User: What surface does this antibody Fv cover on its target, a regulatory protein from Streptomycetaceae?

Target: MKTMPIDQSQAMLILASESRPHFKDRDGQQPAIDRATGAHLHLVDVMFAFNGRAEVITVKVPEPGLGKGLKVGLPVVFTGLVASAWENEINGKDRHGISLRADAVTAKAGA

Starting binder: VH: QVQLVQSGAEVKKPGASVKVSCKAFGYTFLAHNMHWVRQAPGQGLEWVGKIPAYSGETNYAQKFQGRVTMTRDTSISTAYMELSRLRSDDTAVYYCARQGYYVVGLDIWGQGTMVTVSS VL: DIQMTQSPSSVSASVGDRVTIACRASESINLLLNWYQQRPGKAPQLLIYAASKLHSGVPSRFSGSGSGTDFTLTINSLQPEDFATYYCQQFYSESRTFGGGTKLEIK

The two are predicted to dock like this:
Amino acid sequence: MKTMPIDQSQAMLILASESRPHFKDRDGQQPAIDRATGAHLHLVDVMFAFNGRAEVITVKVPEPGLGKGLKVGLPVVFTGLVASAWENEINGKDRHGISLRADAVTAKAGA
Amino acid sequence: QVQLVQSGAEVKKPGASVKVSCKAFGYTFLAHNMHWVRQAPGQGLEWVGKIPAYSGETNYAQKFQGRVTMTRDTSISTAYMELSRLRSDDTAVYYCARQGYYVVGLDIWGQGTMVTVSS
Amino acid sequence: DIQMTQSPSSVSASVGDRVTIACRASESINLLLNWYQQRPGKAPQLLIYAASKLHSGVPSRFSGSGSGTDFTLTINSLQPEDFATYYCQQFYSESRTFGGGTKLEIK
């Protein structure tokens, strides 16, 4: 199983940085494109607090999914938050990790 | 290889303006925010403001609102900070500092630009 | 703006000592606190972000803890290169304020 949904219902999510564009190259010539929407992926950082632990995570969101009025420090909610396992070979060695993607990020009610 | 290189020292009279440049090397300039931080001689660090390279939508510390302008030229990966109506207490080293890609912090700093304001 | 208060403003210690530096925010900043080291005549360098995460290349003798309003930087087994000034910075509000600094001096 490569991609799994993340249950955020028992988590507190606080925006930790404004969104920024994601690129595939160092020169900023090749935007990272969301396969599902064809839109330019952006990154958002949120504090994710769950089960007595908290950490800052980075989530990929296509540009149309970026909610309006998002400010650092506001509570947010993701639509379609998923974790995907990836595996790659870099310099002759296998690498692996987890990437996070959502369809949208919006301010929680009243924000 | 990743680095920020700032323009040279400036000496200004009260009432003048100064514009400091910060050229980025070795990373995707458009994907980061650039911050400006100053340090008066013998004093601590003071956040001046930031500019996201992509959007250009600046945020300034309240103290500098109306006197500071931050811009960037994405074609040459360069950020600028202009401070107007200088006074002697603006004498400081001015740093540019990059906000990290996966790090919620200022992970790369320029060498600093000394700005001296004296009669 | 969120005010950041560091204590002590200076501390004297010997090589091999354990030192703890405190940083207090005027309101909750959750985990969004960074620590920087500034050696004399040099630009600051990031040590710790998100309260406890060591930046790449930072020795394991540095550690950070805390959440909410109270944060601590701990340096175990001080080395000669650790004598510097340390700053906390909140990264929670748009105006990214710094603490006043803690100067760590050789005893």

Advisor: It covers a face of strands, including Leu43, Asp45, Met47 and Val56, and the neighbouring loops around Glu18, Phe23 and Gly73. All structures and mutation effects here are computed predictions, not measurements. Binder residues carry VH or VL, and residues without a prefix are the target's. Numbering runs sequentially along each chain, without an antibody scheme.

User: VH Leu30 rests against Phe23, while VH Tyr101 contacts His22 and Leu43 and hydrogen-bonds to Arg20 and His22. Does the VH p.Leu30Ile + VH p.Tyr101Thr mutant lose affinity?

Advisor: Yes, predicted affinity falls sharply, and the start remains the reference, our best design so far. No reliable pose emerges. Threonine probably cannot replace the ring's reach, but either mutation could be responsible.

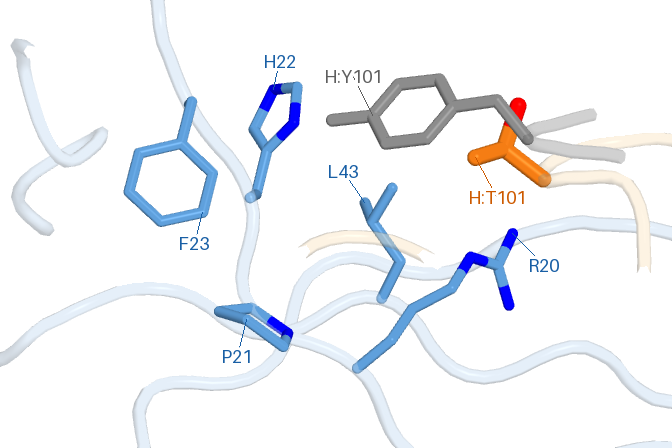
VH p.Tyr101Thr near Arg20, His22 and Leu43, with the old side chain gray, the new one orange and target residues blue. These views use one predicted model apiece and draw its polar contacts as dashes; a bond that most other predictions lack is treated as absent in the text.

User: VH Asn33 hydrogen-bonds to Glu18, and VH Val104 lies against Asp45 and Val56. How does VH p.Asn33Ser + VH p.Val104Leu alter recognition?

Advisor: Predicted recognition improves greatly, and both mutations enter the reference. VH Ser33 keeps the Glu18 bond, while VH Leu104 adds Ala16 to its contacts. Elsewhere, VH Thr28 meets Gly28, VH Pro52 meets Glu18, and VH Tyr101 bonds to the Phe23 backbone. The longer leucine may fill its space better, though the credit belongs to the pair.

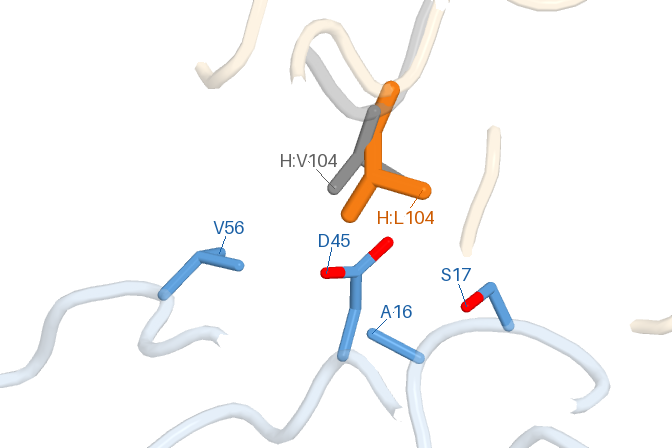
VH p.Val104Leu beside Ala16, Asp45 and Val56.

User: VL Arg96 only grazes Ala16, Glu18 and Val72. Is VL p.Arg96Ser likely to strengthen binding?

Advisor: No, it is predicted to be neutral, so the reference stands. Serine makes no consistent contact, and the recently gained contacts of VH Thr28, VH Pro52 and VH Tyr101 disappear. Arginine seems to contribute little in this background.

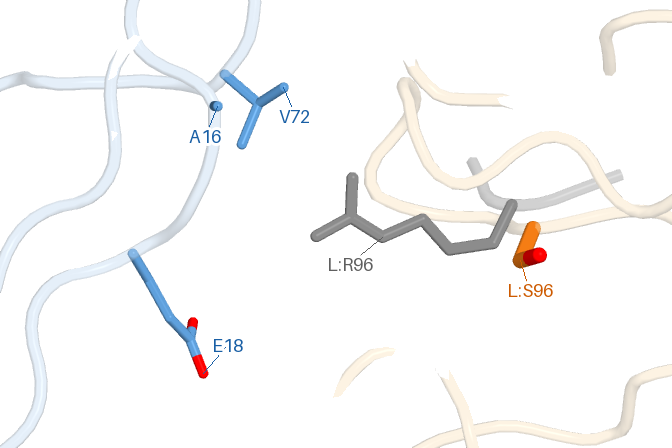
VL p.Arg96Ser near Ala16, Glu18 and Val72.

User: VH Leu30 touches Phe23, and VH Ser33 bonds to Glu18. Any binding penalty from VH p.Leu30Arg + VH p.Ser33Tyr?

Advisor: Yes, a large predicted penalty, and the mutant cannot be placed with confidence. Arginine brings charge to a hydrophobic contact and tyrosine may crowd Glu18, but their effects cannot be separated.

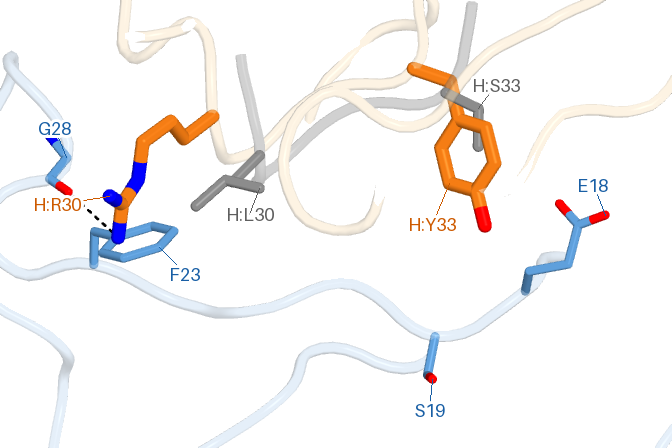
VH p.Leu30Arg + VH p.Ser33Tyr with Glu18, Ser19, Phe23 and Gly28.

User: VL Asn30 sits against Met47, and VL Glu94 against Val72. Does VL p.Asn30Asp + VL p.Glu94Tyr cost affinity?

Advisor: Yes, much of the modelled affinity is lost. There is no dependable pose to explain it. A new charge beside methionine or a bulky ring beside valine could each be unfavorable.

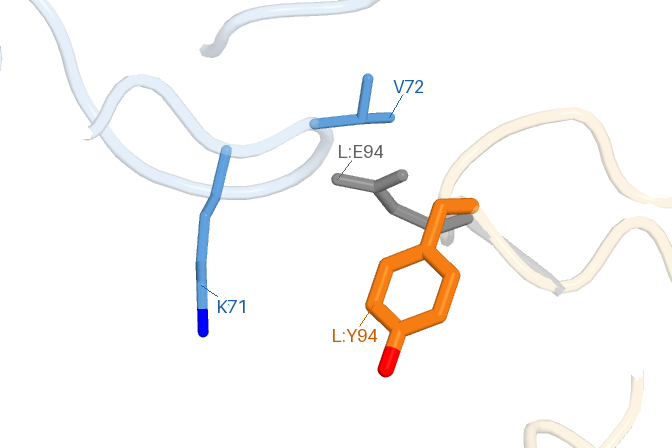
VL p.Glu94Tyr near Lys71 and Val72, laid onto the reference pose.

User: How does VH p.Leu30Thr alone, replacing the leucine against Phe23, alter recognition?

Advisor: Computed recognition worsens greatly. Threonine only brushes Phe23, Asp27 and Gly28. VH Ser33 and VH Pro52 lose Glu18, VH Tyr54 trades His42 for Arg20, and VL Lys53 gains a bond to the Val56 backbone. The shorter, more polar side chain probably supports Phe23 less well and lets the interface shift.

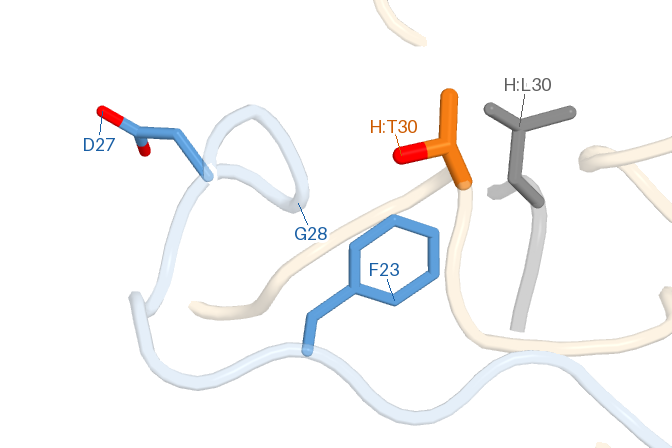
VH p.Leu30Thr beside Phe23, Asp27 and Gly28.

User: VH Leu104 nestles among Ala16, Asp45 and Val56. Is VH p.Leu104Asn likely to strengthen binding?

Advisor: No, it is expected to weaken it. Asparagine bonds to the Ala16 backbone but gives up leucine's packing. VH Tyr54 and VH Tyr101 gain contacts, while VH Thr28 loses its packing on Gly28, and VH Ser33 and VH Pro52 lose Glu18. With size nearly unchanged, a polar bond seems a poor trade for a nonpolar fit.

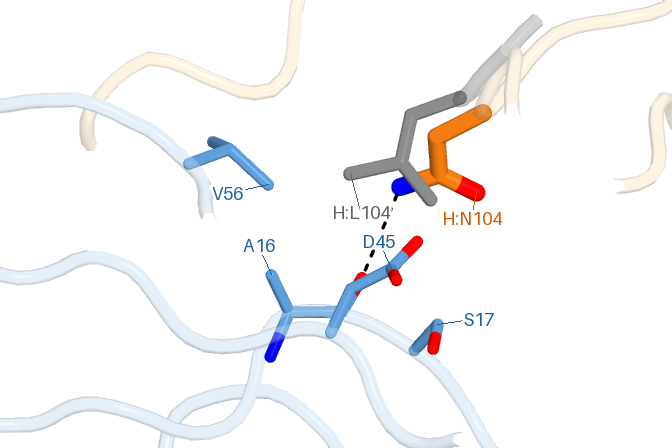
VH p.Leu104Asn among Ala16, Asp45 and Val56.

User: VH Ala31 touches Phe23, and VH Leu104 still meets Ala16, Asp45 and Val56. Any penalty from VH p.Ala31Lys + VH p.Leu104Val?

Advisor: Yes, a large one is predicted. Lysine keeps Phe23 and bonds to the Asp25 backbone, but valine merely skims Ala16 and Asp45. Among other shifts, VH Tyr101 packs against Arg20 in place of His22. Shortening VH Leu104 plausibly loosens the fit, although lysine may share the blame.

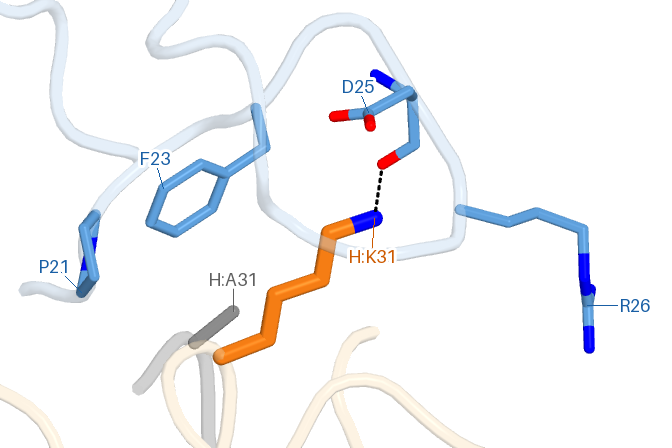
VH p.Ala31Lys near Phe23, Asp25 and Arg26.

User: VL Tyr92 lies against Gly73. Does the VL p.Tyr92Phe mutant lose affinity?

Advisor: No, it gains predicted affinity and becomes the reference. The ring now contacts Ile14. Removing the hydroxyl probably helps it settle against that hydrophobic side chain.

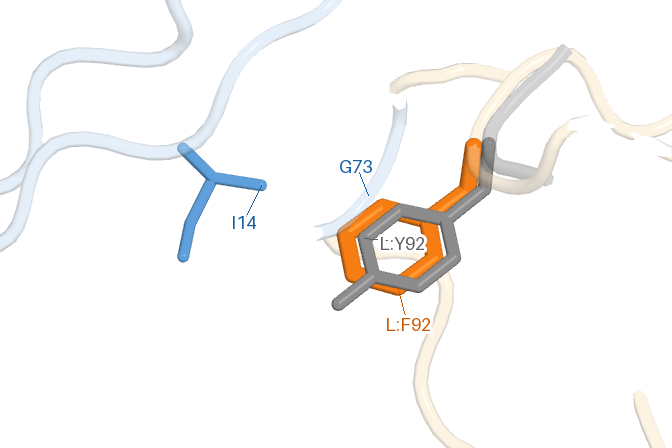
VL p.Tyr92Phe with Ile14 and Gly73.

User: How does VH p.Leu104Phe, at the contact with Ala16, Asp45 and Val56, alter recognition?

Advisor: Modelled recognition becomes far worse, with no trustworthy pose. Hydrophobicity alone seems insufficient here, since the rigid ring may be too large for the space leucine occupies.

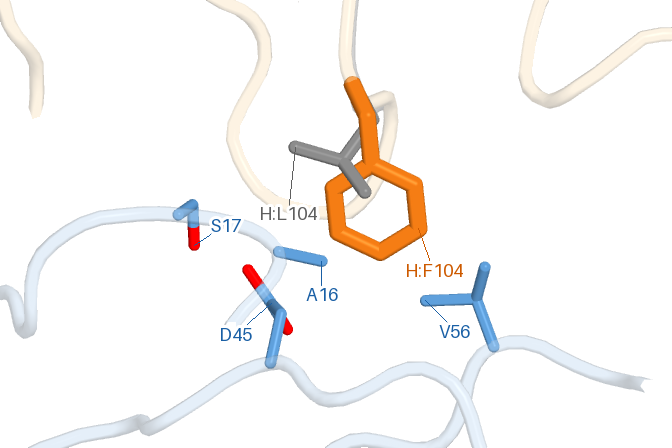
VH p.Leu104Phe beside Ala16, Asp45 and Val56.

User: VH Thr28 touches Phe23 and Gly28 and bonds to the backbones of Arg26 and Gly28. Is VH p.Thr28Asp likely to strengthen binding?

Advisor: No, predicted binding is much weaker, and the binder's placement is uncertain. Aspartate lacks threonine's hydroxyl donor and methyl group, so it probably suits neither the loop backbone nor Phe23.

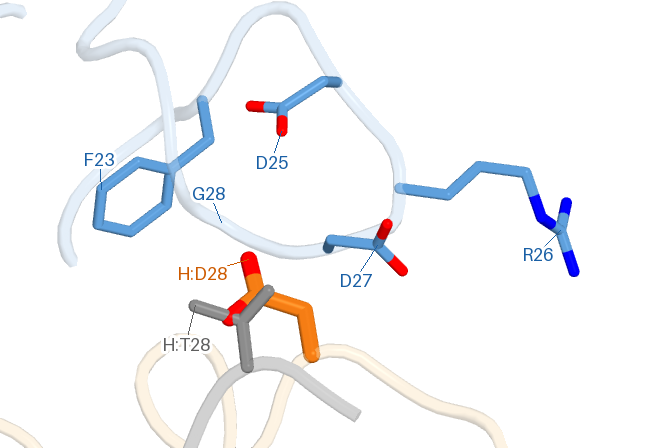
VH p.Thr28Asp near Phe23, Arg26 and Gly28.

User: VH Lys50 forms a salt bridge with Glu18, and VL Glu94 touches Val72 and bonds to its backbone. Any penalty from VH p.Lys50Trp + VL p.Glu94Lys?

Advisor: Yes, the computed penalty is severe, and no convincing complex results. Tryptophan cannot form the salt bridge, and lysine cannot accept a hydrogen bond as glutamate does. Either loss could matter.

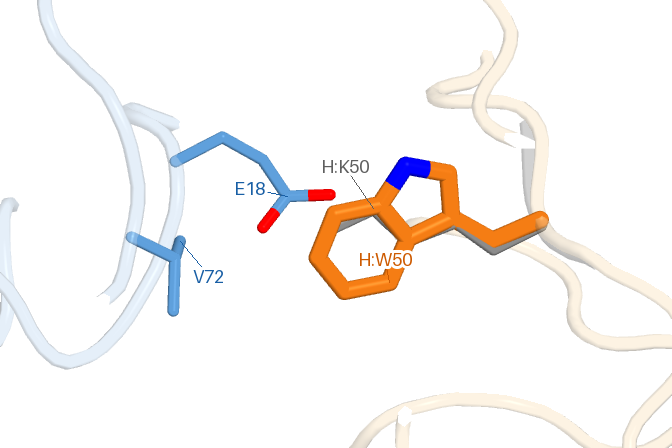
VH p.Lys50Trp with Glu18 and Val72, laid onto the reference pose.

User: VH Tyr54 contacts Pro21 and His42 and bonds to Glu63, while VH Tyr102 leans on Leu43. Does VH p.Tyr54Lys + VH p.Tyr102Arg reduce affinity?

Advisor: Yes, expected affinity drops steeply, and the pose is unresolved. Flexible, charged side chains may be poor substitutes for these broad rings, but neither mutation is tested alone.

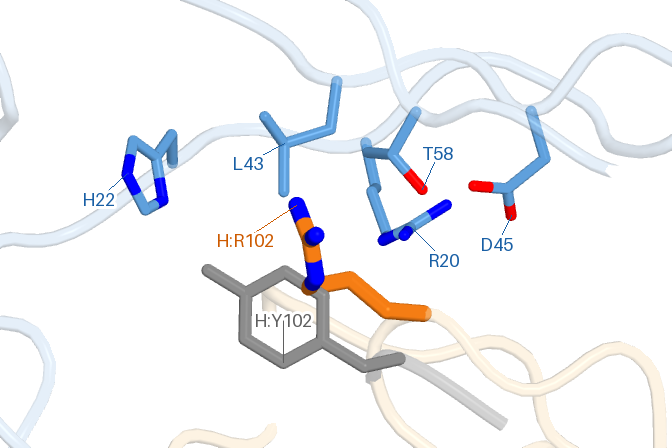
VH p.Tyr102Arg near Arg20, Leu43 and Asp45, laid onto the reference pose.

User: VL Ser93 hardly reaches Val72. How does VL p.Ser93Asp alter recognition?

Advisor: Predicted recognition is essentially unchanged, and the reference keeps serine. Aspartate only skirts Val72 and Gly73, so this position is probably peripheral enough to tolerate a charge.

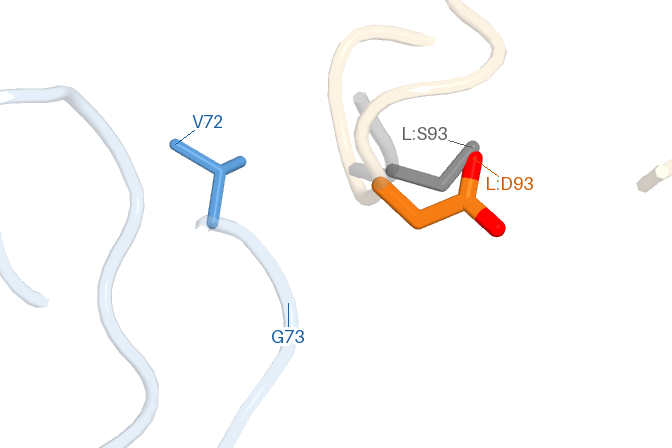
VL p.Ser93Asp beside Val72 and Gly73.

User: VH Ala31 meets Phe23, and VH Leu104 meets Ala16, Asp45 and Val56. Is VH p.Ala31Asp + VH p.Leu104Arg likely to strengthen binding?

Advisor: No, modelled binding weakens greatly, leaving no clear pose. Arginine could in principle pair with Asp45, but burying charge at either packing site may cost more than it returns.

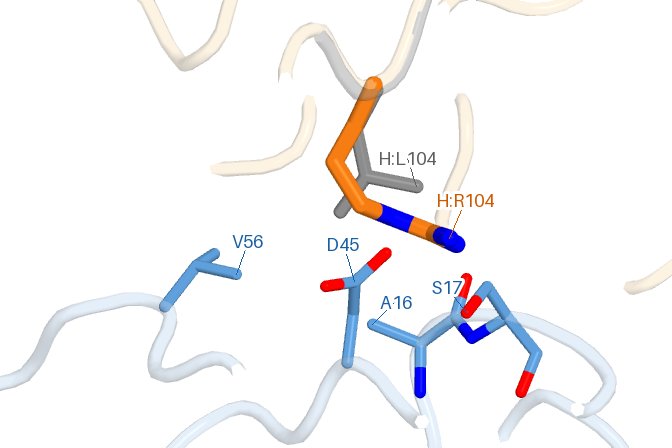
VH p.Leu104Arg among Ala16, Asp45 and Val56, laid onto the reference pose.

User: VL Glu94 holds Val72 through packing and a bond to its backbone. Any penalty from VL p.Glu94Ser?

Advisor: Yes, a penalty is predicted. Serine has no lasting target contact. VL Leu32 and VL Phe92 gain contacts, but VH Thr28 loses Gly28 and VH Tyr54 loses Glu63. Serine is probably too short to reach Val72.

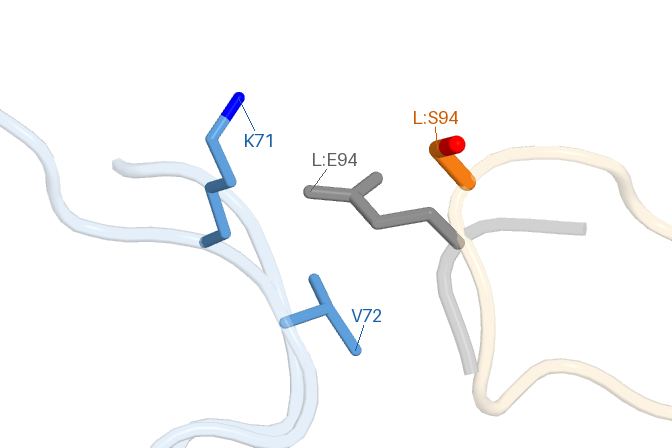
VL p.Glu94Ser near Lys71 and Val72.

User: Which design ranks highest overall?

Advisor: It is VH p.Asn33Ser + VH p.Val104Leu + VL p.Tyr92Phe, predicted to be far better than the start, with moderate confidence in its interface.

Its sequence: VH: QVQLVQSGAEVKKPGASVKVSCKAFGYTFLAHSMHWVRQAPGQGLEWVGKIPAYSGETNYAQKFQGRVTMTRDTSISTAYMELSRLRSDDTAVYYCARQGYYVLGLDIWGQGTMVTVSS VL: DIQMTQSPSSVSASVGDRVTIACRASESINLLLNWYQQRPGKAPQLLIYAASKLHSGVPSRFSGSGSGTDFTLTINSLQPEDFATYYCQQFFSESRTFGGGTKLEIK

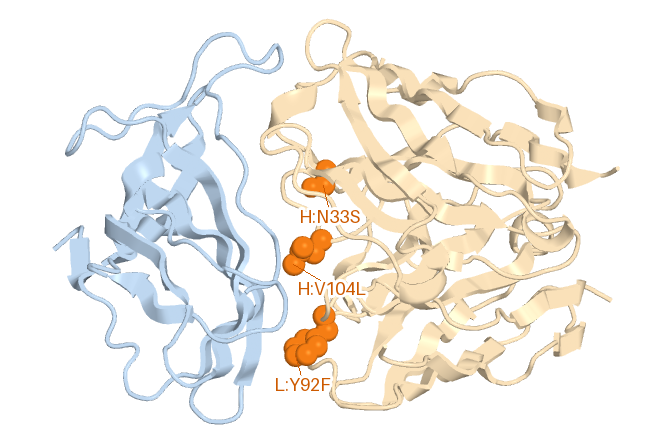
The final complex, with the target pale blue, the binder pale orange and side chains that differ from the start as orange spheres.

User: What does this target want from a binder?

Advisor: Judging by single mutations, the predictions favor a medium aliphatic side chain, VH Leu104, among Ala16, Asp45 and Val56, and a nonpolar ring, VL Phe92, against Ile14. Near Phe23 they prefer a small hydrogen-bond donor, VH Thr28, and hydrophobic VH Leu30. At Val72 they prefer the reach of VL Glu94.

Evidence from pairs is less certain, but it supports small VH Ala31 and VH Ser33, positive VH Lys50 opposite Glu18, and aromatic VH Tyr54, VH Tyr101 and VH Tyr102 over Pro21, His22 and Leu43. VL Ser93 and VL Arg96 each tolerate the replacement tried.

The predictions argue against adding charge around Phe23, replacing VH Leu104 with something polar or bulky, and shortening the side chains that reach Phe23 and Val72.